# Side chains at a nanobody's interface with a winged helix regulator

The starting design is a nanobody (VHH) that sits against a largely helical face of its target, a bacterial two-component transcriptional regulator of the winged helix family.

Target sequence: MVDAGDLVIDLGAATVTRAGERVHLTPREWGVLQMLVAHRGRLVTQRQLLQTVWGPAYTEETQYLRVYMGQLRRKLETDPAHPRHLITEAGRGYRFEVPAAGERPSEDR

Starting nanobody: QVQLQESGGGLVQAGGSLRLSCAASGNDFNIGTMGWYRQAPGKERELVAGIIGDGYIIYADSVKGRFTISRDNAKNTVYLQMNSLKPEDTAVYYCAVLAFGRGPDDDGKTYWGQGTQVTVSS

Computed backbone of the complex, before any changes:
């Protein structure tokens, strides 16, 4: 169970909730998210993501990854243009970020 | 279509060991993440252990140090070595495989085994 504030990701149940609502992910979207959450706070390279989720022959097809990251951001981020969790490391890959204070009162914002 | 063949369940006394296996086969699919889930009576299905395609391994906290997951990529087979078994490990264990078609816009599918019973007596 990963509690990222407005996002709760349960790797065991294969579920994601945002602001208390279940979010539907396709198997490939889940595959990408699962990889990033498993390595949370650390860079996951484009090559690692492609080979894991698309297969070992996929090493340079970064356009596929960009499409799925966009889909994930639209489903999971409050502002997909300014993501708080699904962070691009330009030219290298992606990272899942967890806020430092997981029990911070959010209703004051 | 991906087909899964599970084996290795059974009855064992507490402290004992079992080894589960699950072989995935099929045409025109890339096999990605493979893993094991379990479901005890009256409870929700939960992840036990998984191998993401790059070899990254995830364990449920309740099984860390006791269970070991491994994969033979040449055979598309995943194994779960279960040591130091406890009565609370009693459940039906399901193999799960995330597989993708060869098209770039294929969203993939998760396939589930039929389940194998593991019973740990006290």

Numbering is sequential along each chain and follows no antibody scheme. Of the nanobody's binding loops, CDR2 lies against target Gln34, Met35, Ala38 and His39, while CDR3 covers target Thr26, Pro27 and Arg28 and reaches Val53, Tyr58, Tyr64 and Tyr68. Framework Leu47 rests on target Gly12.

All structures and binding effects here are computed predictions, with no experimental measurement behind them. Each trial makes one substitution in the best design so far, called the baseline, and is compared with it.

## The CDR1 and CDR2 side of the interface

The first trial puts tyrosine in place of Asn30 in CDR1, where the asparagine only grazes target Trp54. The substitution is predicted to improve binding and enters the baseline. Tyr30 lies along the target from Thr52 through Pro56 and hydrogen-bonds to the backbone of Gln51 and Thr52. Elsewhere, binder Pro104 gains a backbone hydrogen bond to target Trp54. The likely advantage is that tyrosine combines a broad ring, able to cover the end of this helix, with a hydroxyl that can reach its backbone.

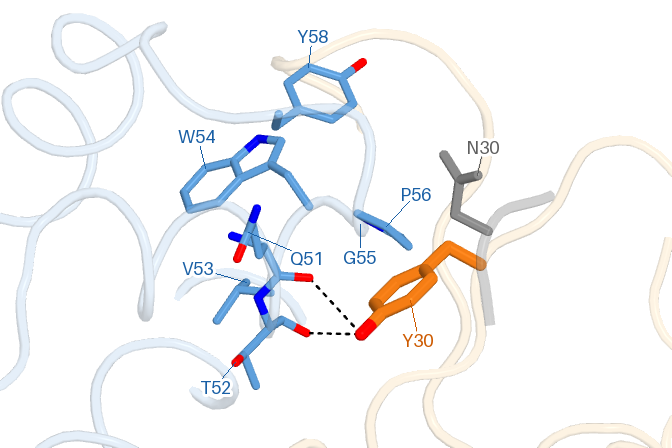
Tyrosine (orange) in place of Asn30 (gray), with target residues Gln51 through Pro56 and Tyr58 in blue. In every panel, a dashed line is a polar contact in that particular model; the text follows the consensus of the predictions, so the two can differ.

Next comes lysine in place of Tyr56, a CDR2 residue resting on target Ala38. Predicted affinity decreases, so tyrosine stays. The lysine cannot be placed reliably, but a flexible, charged chain is plausibly a poorer cover for alanine's methyl group than a flat ring.

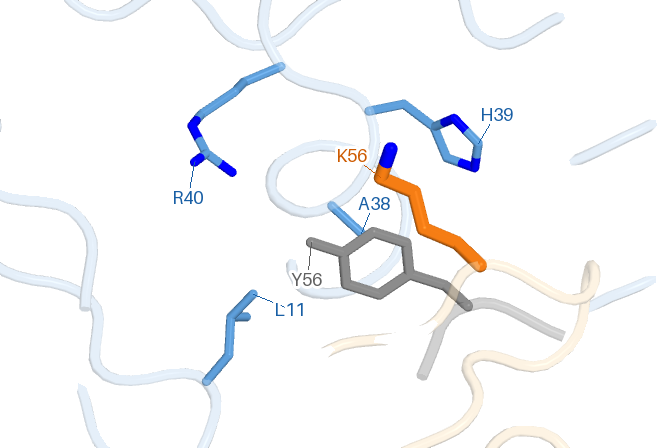
Lysine in place of Tyr56, near target Leu11, Ala38, His39 and Arg40.

Also in CDR2, phenylalanine is tried in place of Asp54, which touches target Met35 and hydrogen-bonds to His39. The change is predicted to be neutral and is not carried forward. The ring contacts target Met35 and Gln48, but the His39 bond is gone, as is the bond from binder Tyr30 to target Gln51. Added packing may roughly offset the lost polar contacts.

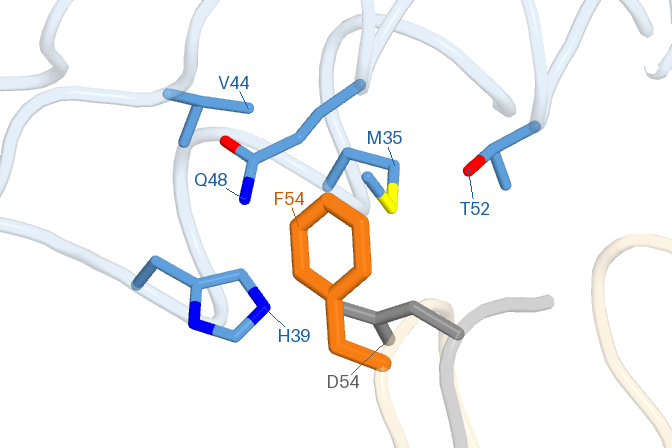
Phenylalanine in place of Asp54, with target Met35, His39, Val44, Gln48 and Thr52.

## CDR3 across the target helices

Proline goes in place of Asp107, which lies against target Thr26, hydrogen-bonds to Tyr68 and makes a backbone-to-backbone hydrogen bond with Arg28. This variant comes out far behind in the prediction and is dropped. Its modelled position is too uncertain to assign contacts. Proline has neither a carboxylate nor a backbone NH, and it restricts the chain's shape, so it probably cannot reproduce the aspartate's polar contacts.

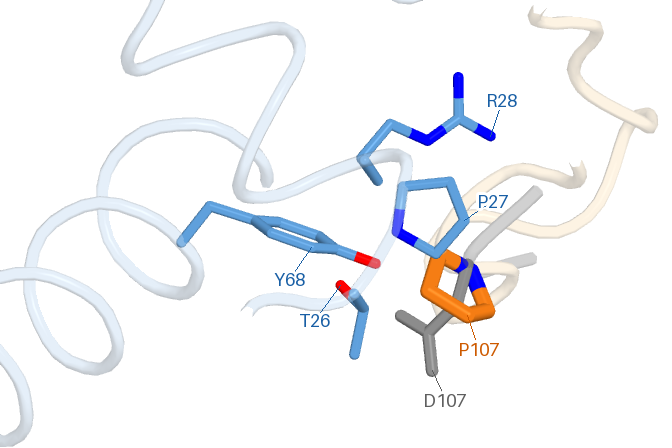
Proline in place of Asp107, laid onto the earlier design's pose beside target Thr26, Pro27, Arg28 and Tyr68.

The following trial places arginine at binder Pro104, which contacts target Tyr64 and bonds through its backbone to Trp54. Predicted affinity is essentially unchanged, and the baseline keeps proline. Arginine still meets Tyr64, its backbone now bonds to target Tyr68, and binder Gly103 gains a backbone bond to target Tyr58. Either side chain seems able to supply a surface for Tyr64 while the backbone finds alternative partners.

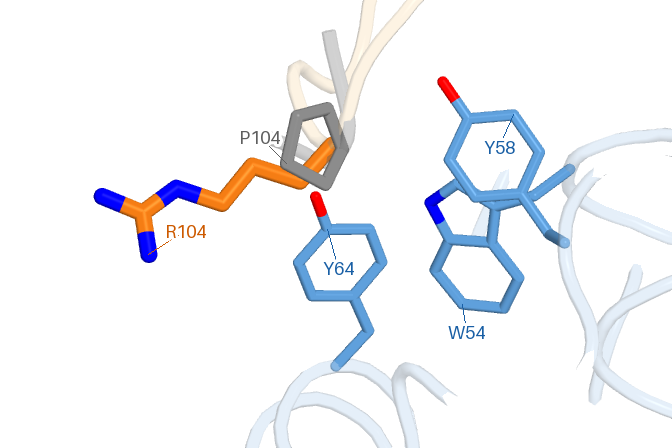
Arginine in place of Pro104, alongside target Trp54, Tyr58 and Tyr64.

Near the start of CDR3, tyrosine is tested in place of Leu98, which sits against target Pro27. The result is markedly inferior by the score, and leucine is retained. No dependable arrangement emerges for the tyrosine. One reading is that the space beside Pro27 accommodates a compact aliphatic group but not a longer, rigid ring with a polar tip.

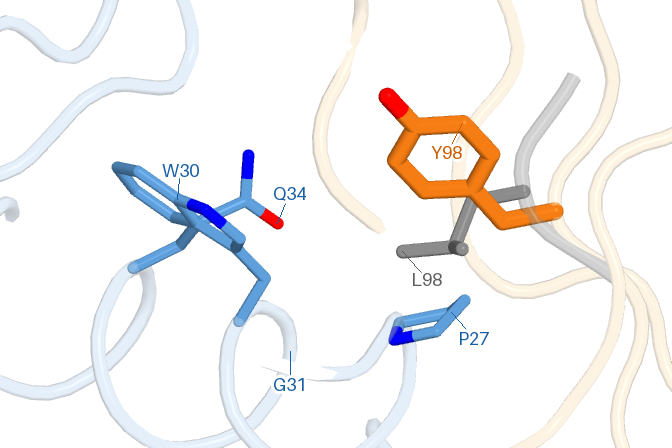
Tyrosine in place of Leu98, with target Pro27, Trp30, Gly31 and Gln34.

## CDR1 at the end of a target helix

Back in CDR1, serine goes in place of Tyr30, whose side chain covers target Thr52 through Pro56 and bonds to the backbone of Gln51 and Thr52. This is predicted to impair binding, leaving the baseline as it is. The serine's contacts are unresolved. It keeps a hydroxyl, but presumably lacks the reach and surface of the ring.

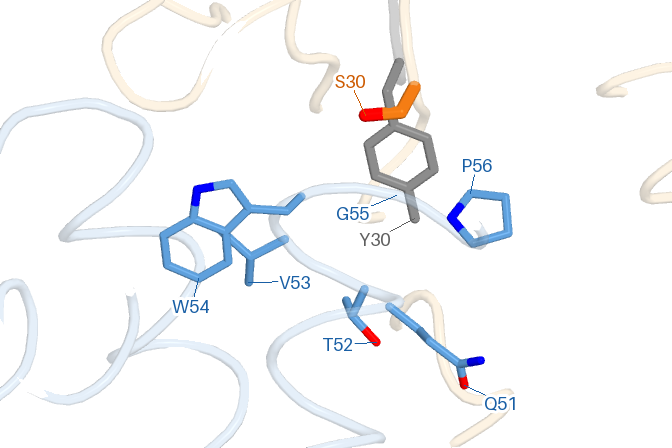
Serine in place of Tyr30, beside target Gln51 through Pro56.

Arginine in place of Tyr30 presents a long, charged side chain to the same target stretch. It comes out behind in the prediction and is set aside. The model does not settle on a position for it, though the outcome suggests that length alone cannot stand in for an aromatic ring.

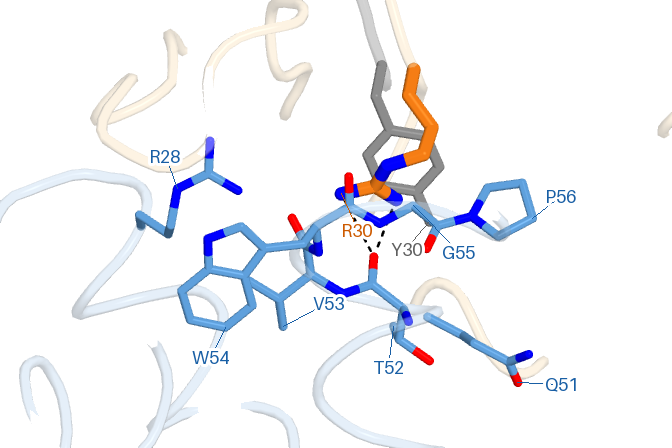
Arginine in place of Tyr30, with target Arg28 and Gln51 through Pro56.

Valine in place of Tyr30 offers that helix end a small, branched hydrophobic group. The substitution is predicted to be deleterious, so Tyr30 remains. Valine reaches only target Gly55 and makes neither of tyrosine's hydrogen bonds. Binder Asp54 gains packing against target His39, apparently too little to compensate.

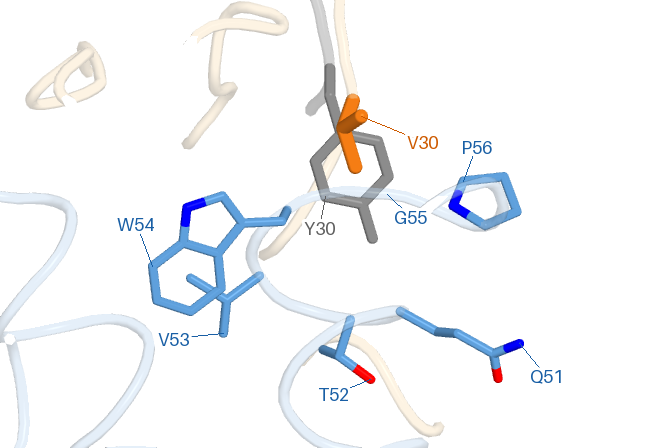
Valine in place of Tyr30, facing target Gln51 through Pro56.

## CDR3 beside target Pro27

Toward the end of CDR3, tyrosine is put in place of Lys109, which has only glancing contact with target Pro27. Predicted affinity increases greatly, and Tyr109 joins Tyr30 in the baseline. The new side chain also only skims Pro27, so its own contacts do not explain the gain. New packing appears elsewhere, between binder Thr33 and target Gln34 and between binder Asp107 and target Arg28. The tyrosine may act indirectly, perhaps by supporting the shape of CDR3.

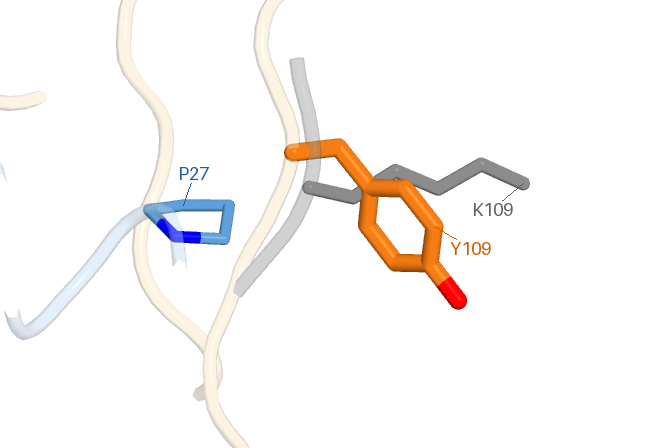
Tyrosine in place of Lys109, near target Pro27.

One position earlier, alanine is tried in place of Gly108, which likewise just brushes target Pro27. The variant is inferior by the score, and glycine is kept. Alanine packs against target Pro27 and Arg28, and new backbone bonds link binder Gly103 to target Trp54 and Tyr58, and binder Pro104 to target Tyr68. However, binder Thr33 and Phe100 lose their packing against target Gln34 and Pro27 respectively, and binder Arg102 loses its bond to target Tyr58. The added methyl group seems to rearrange the loop at a net cost.

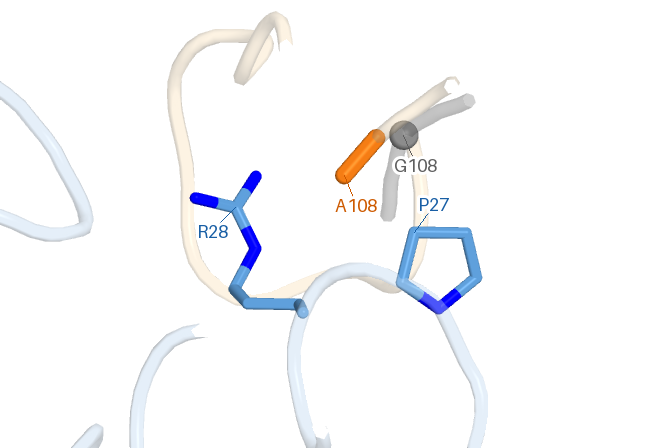
Alanine in place of Gly108, next to target Pro27 and Arg28.

## CDR1 and CDR2 around target Ala38 and Thr52

Asparagine in place of Tyr30 restores the starting residue, now with Tyr109 present. In this baseline, Tyr30 contacts target Thr52, Gly55 and Pro56 and bonds to the backbone of Gln51. Predicted affinity decreases, and the reversion is not adopted. Asparagine bonds to the backbone of target Thr52 but packs only against Gly55. Together with the other variants here, this suggests that the ring's coverage matters beyond any hydrogen bond.

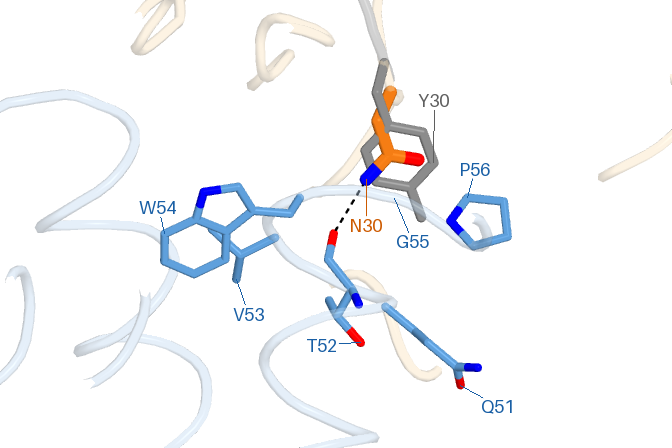
Asparagine in place of Tyr30, along target Gln51 through Pro56.

In CDR2, arginine goes in place of Tyr56, which now lies against target Ala38 and His39 and bonds to the Ala38 backbone. The substitution is predicted to be strongly deleterious and is discarded. Arginine preserves those contacts but brings its positive charge close to target Arg42. Repulsion is a likely cause, and together with loss of the ring it could also account for the earlier lysine result.

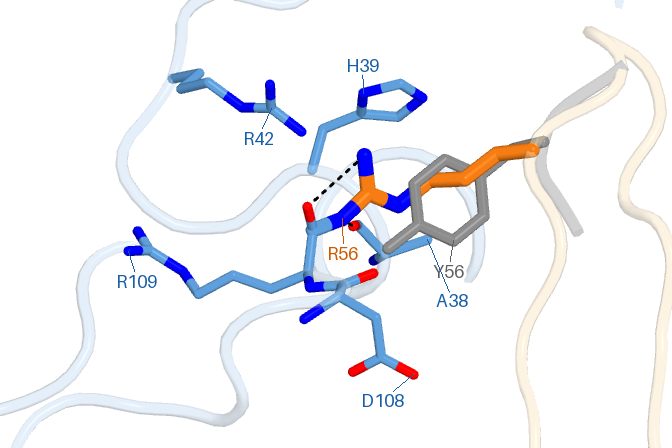
Arginine in place of Tyr56, with target residues including Ala38, His39 and Arg42.

Phenylalanine is then tested in place of Gly53, a CDR2 residue in marginal contact with target Thr52. It is predicted to impair binding severely, so glycine stays. The ring hardly engages Thr52 either, and binder Ile52 loses its contact with target Met35. The added bulk may distort the loop without supplying useful surface.

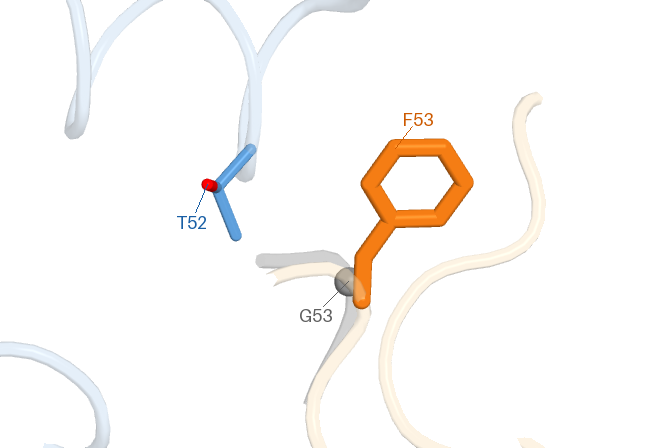
Phenylalanine in place of Gly53, near target Thr52.

Valine in place of Ile52 trims one carbon from a binder side chain that rests on target Gln34 and Met35. The shorter version comes out behind in the prediction and is not kept. Valine touches the same residues, so the contacts leave the difference unexplained, although isoleucine may fill the space more snugly.

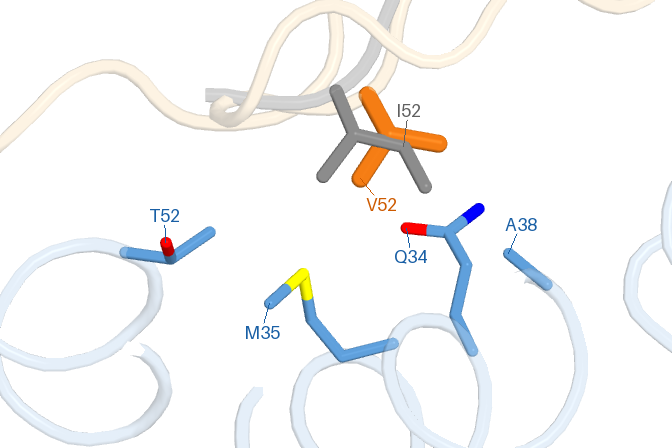
Valine in place of Ile52, with target Gln34, Met35, Ala38 and Thr52.

Arginine in place of Gly53 brings a flexible, polar side chain to the binder position that skims target Thr52. This design is far inferior by the score, and the baseline stands. Arginine itself scarcely meets the target. Binder Tyr30 gains a bond to the target Thr52 backbone and contact with Val53 and Trp54, but leaves Pro56. Binder Leu98 and Phe100 lose contact with target Pro27 and Gly31 respectively. Since both phenylalanine and arginine fare poorly, the position probably needs glycine's small size or backbone freedom.

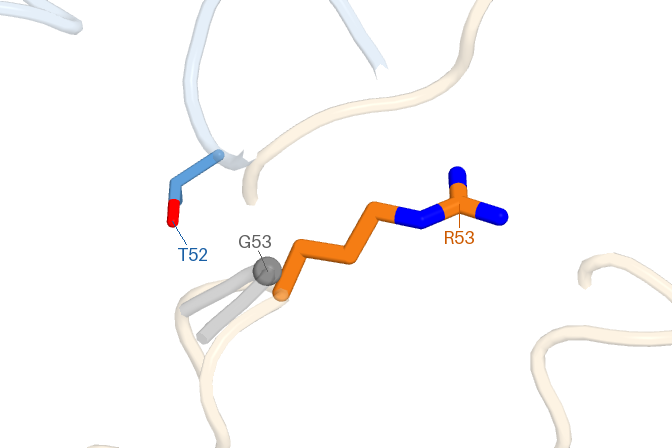
Arginine in place of Gly53, beside target Thr52.

## The interface as a whole

The best design overall carries tyrosine in place of Asn30 and tyrosine in place of Lys109. It comes out far ahead of the starting nanobody in the prediction, with an interface modelled at moderate confidence.

Final nanobody: QVQLQESGGGLVQAGGSLRLSCAASGNDFYIGTMGWYRQAPGKERELVAGIIGDGYIIYADSVKGRFTISRDNAKNTVYLQMNSLKPEDTAVYYCAVLAFGRGPDDDGYTYWGQGTQVTVSS

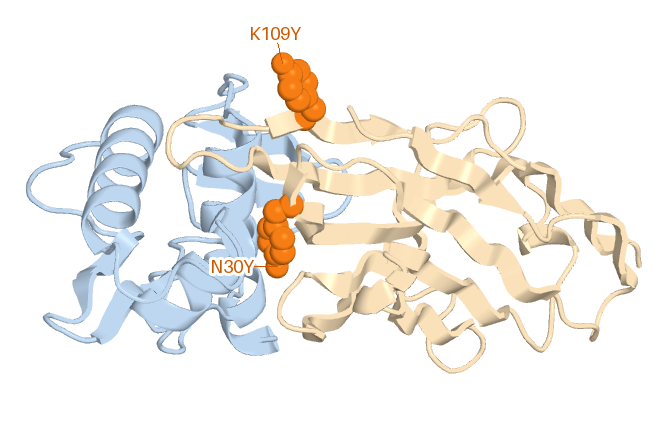
The final complex, with the target in pale blue, the binder in pale orange and the substituted side chains, Tyr30 and Tyr109, as orange spheres.

Against this target, the predictions favor tyrosine at binder position 30, where it covers the helix end at target Thr52, Gly55 and Pro56 and bonds to the backbone. They also favor tyrosine over lysine at binder position 109, although it makes little direct contact.

In CDR2, the preference is for isoleucine at position 52 against target Gln34 and Met35, and an uncharged aromatic tyrosine at 56 over target Ala38 and His39. In CDR3, it is for a compact leucine at 98 against target Pro27, and aspartate at 107 bonding to target Thr26, Arg28 and Tyr68. Binder Phe100 and the neighbouring backbone also carry much of the modelled interface, though Phe100 itself is untested. Binder positions 54 and 104 each tolerate a very different residue without predicted gain.

The changes to avoid in the binder, according to the predictions, are positive charge at 56, bulky side chains at Gly53, tyrosine at 98, proline at 107, shortening Ile52, removing the ring at 30, and adding even a methyl group to Gly108.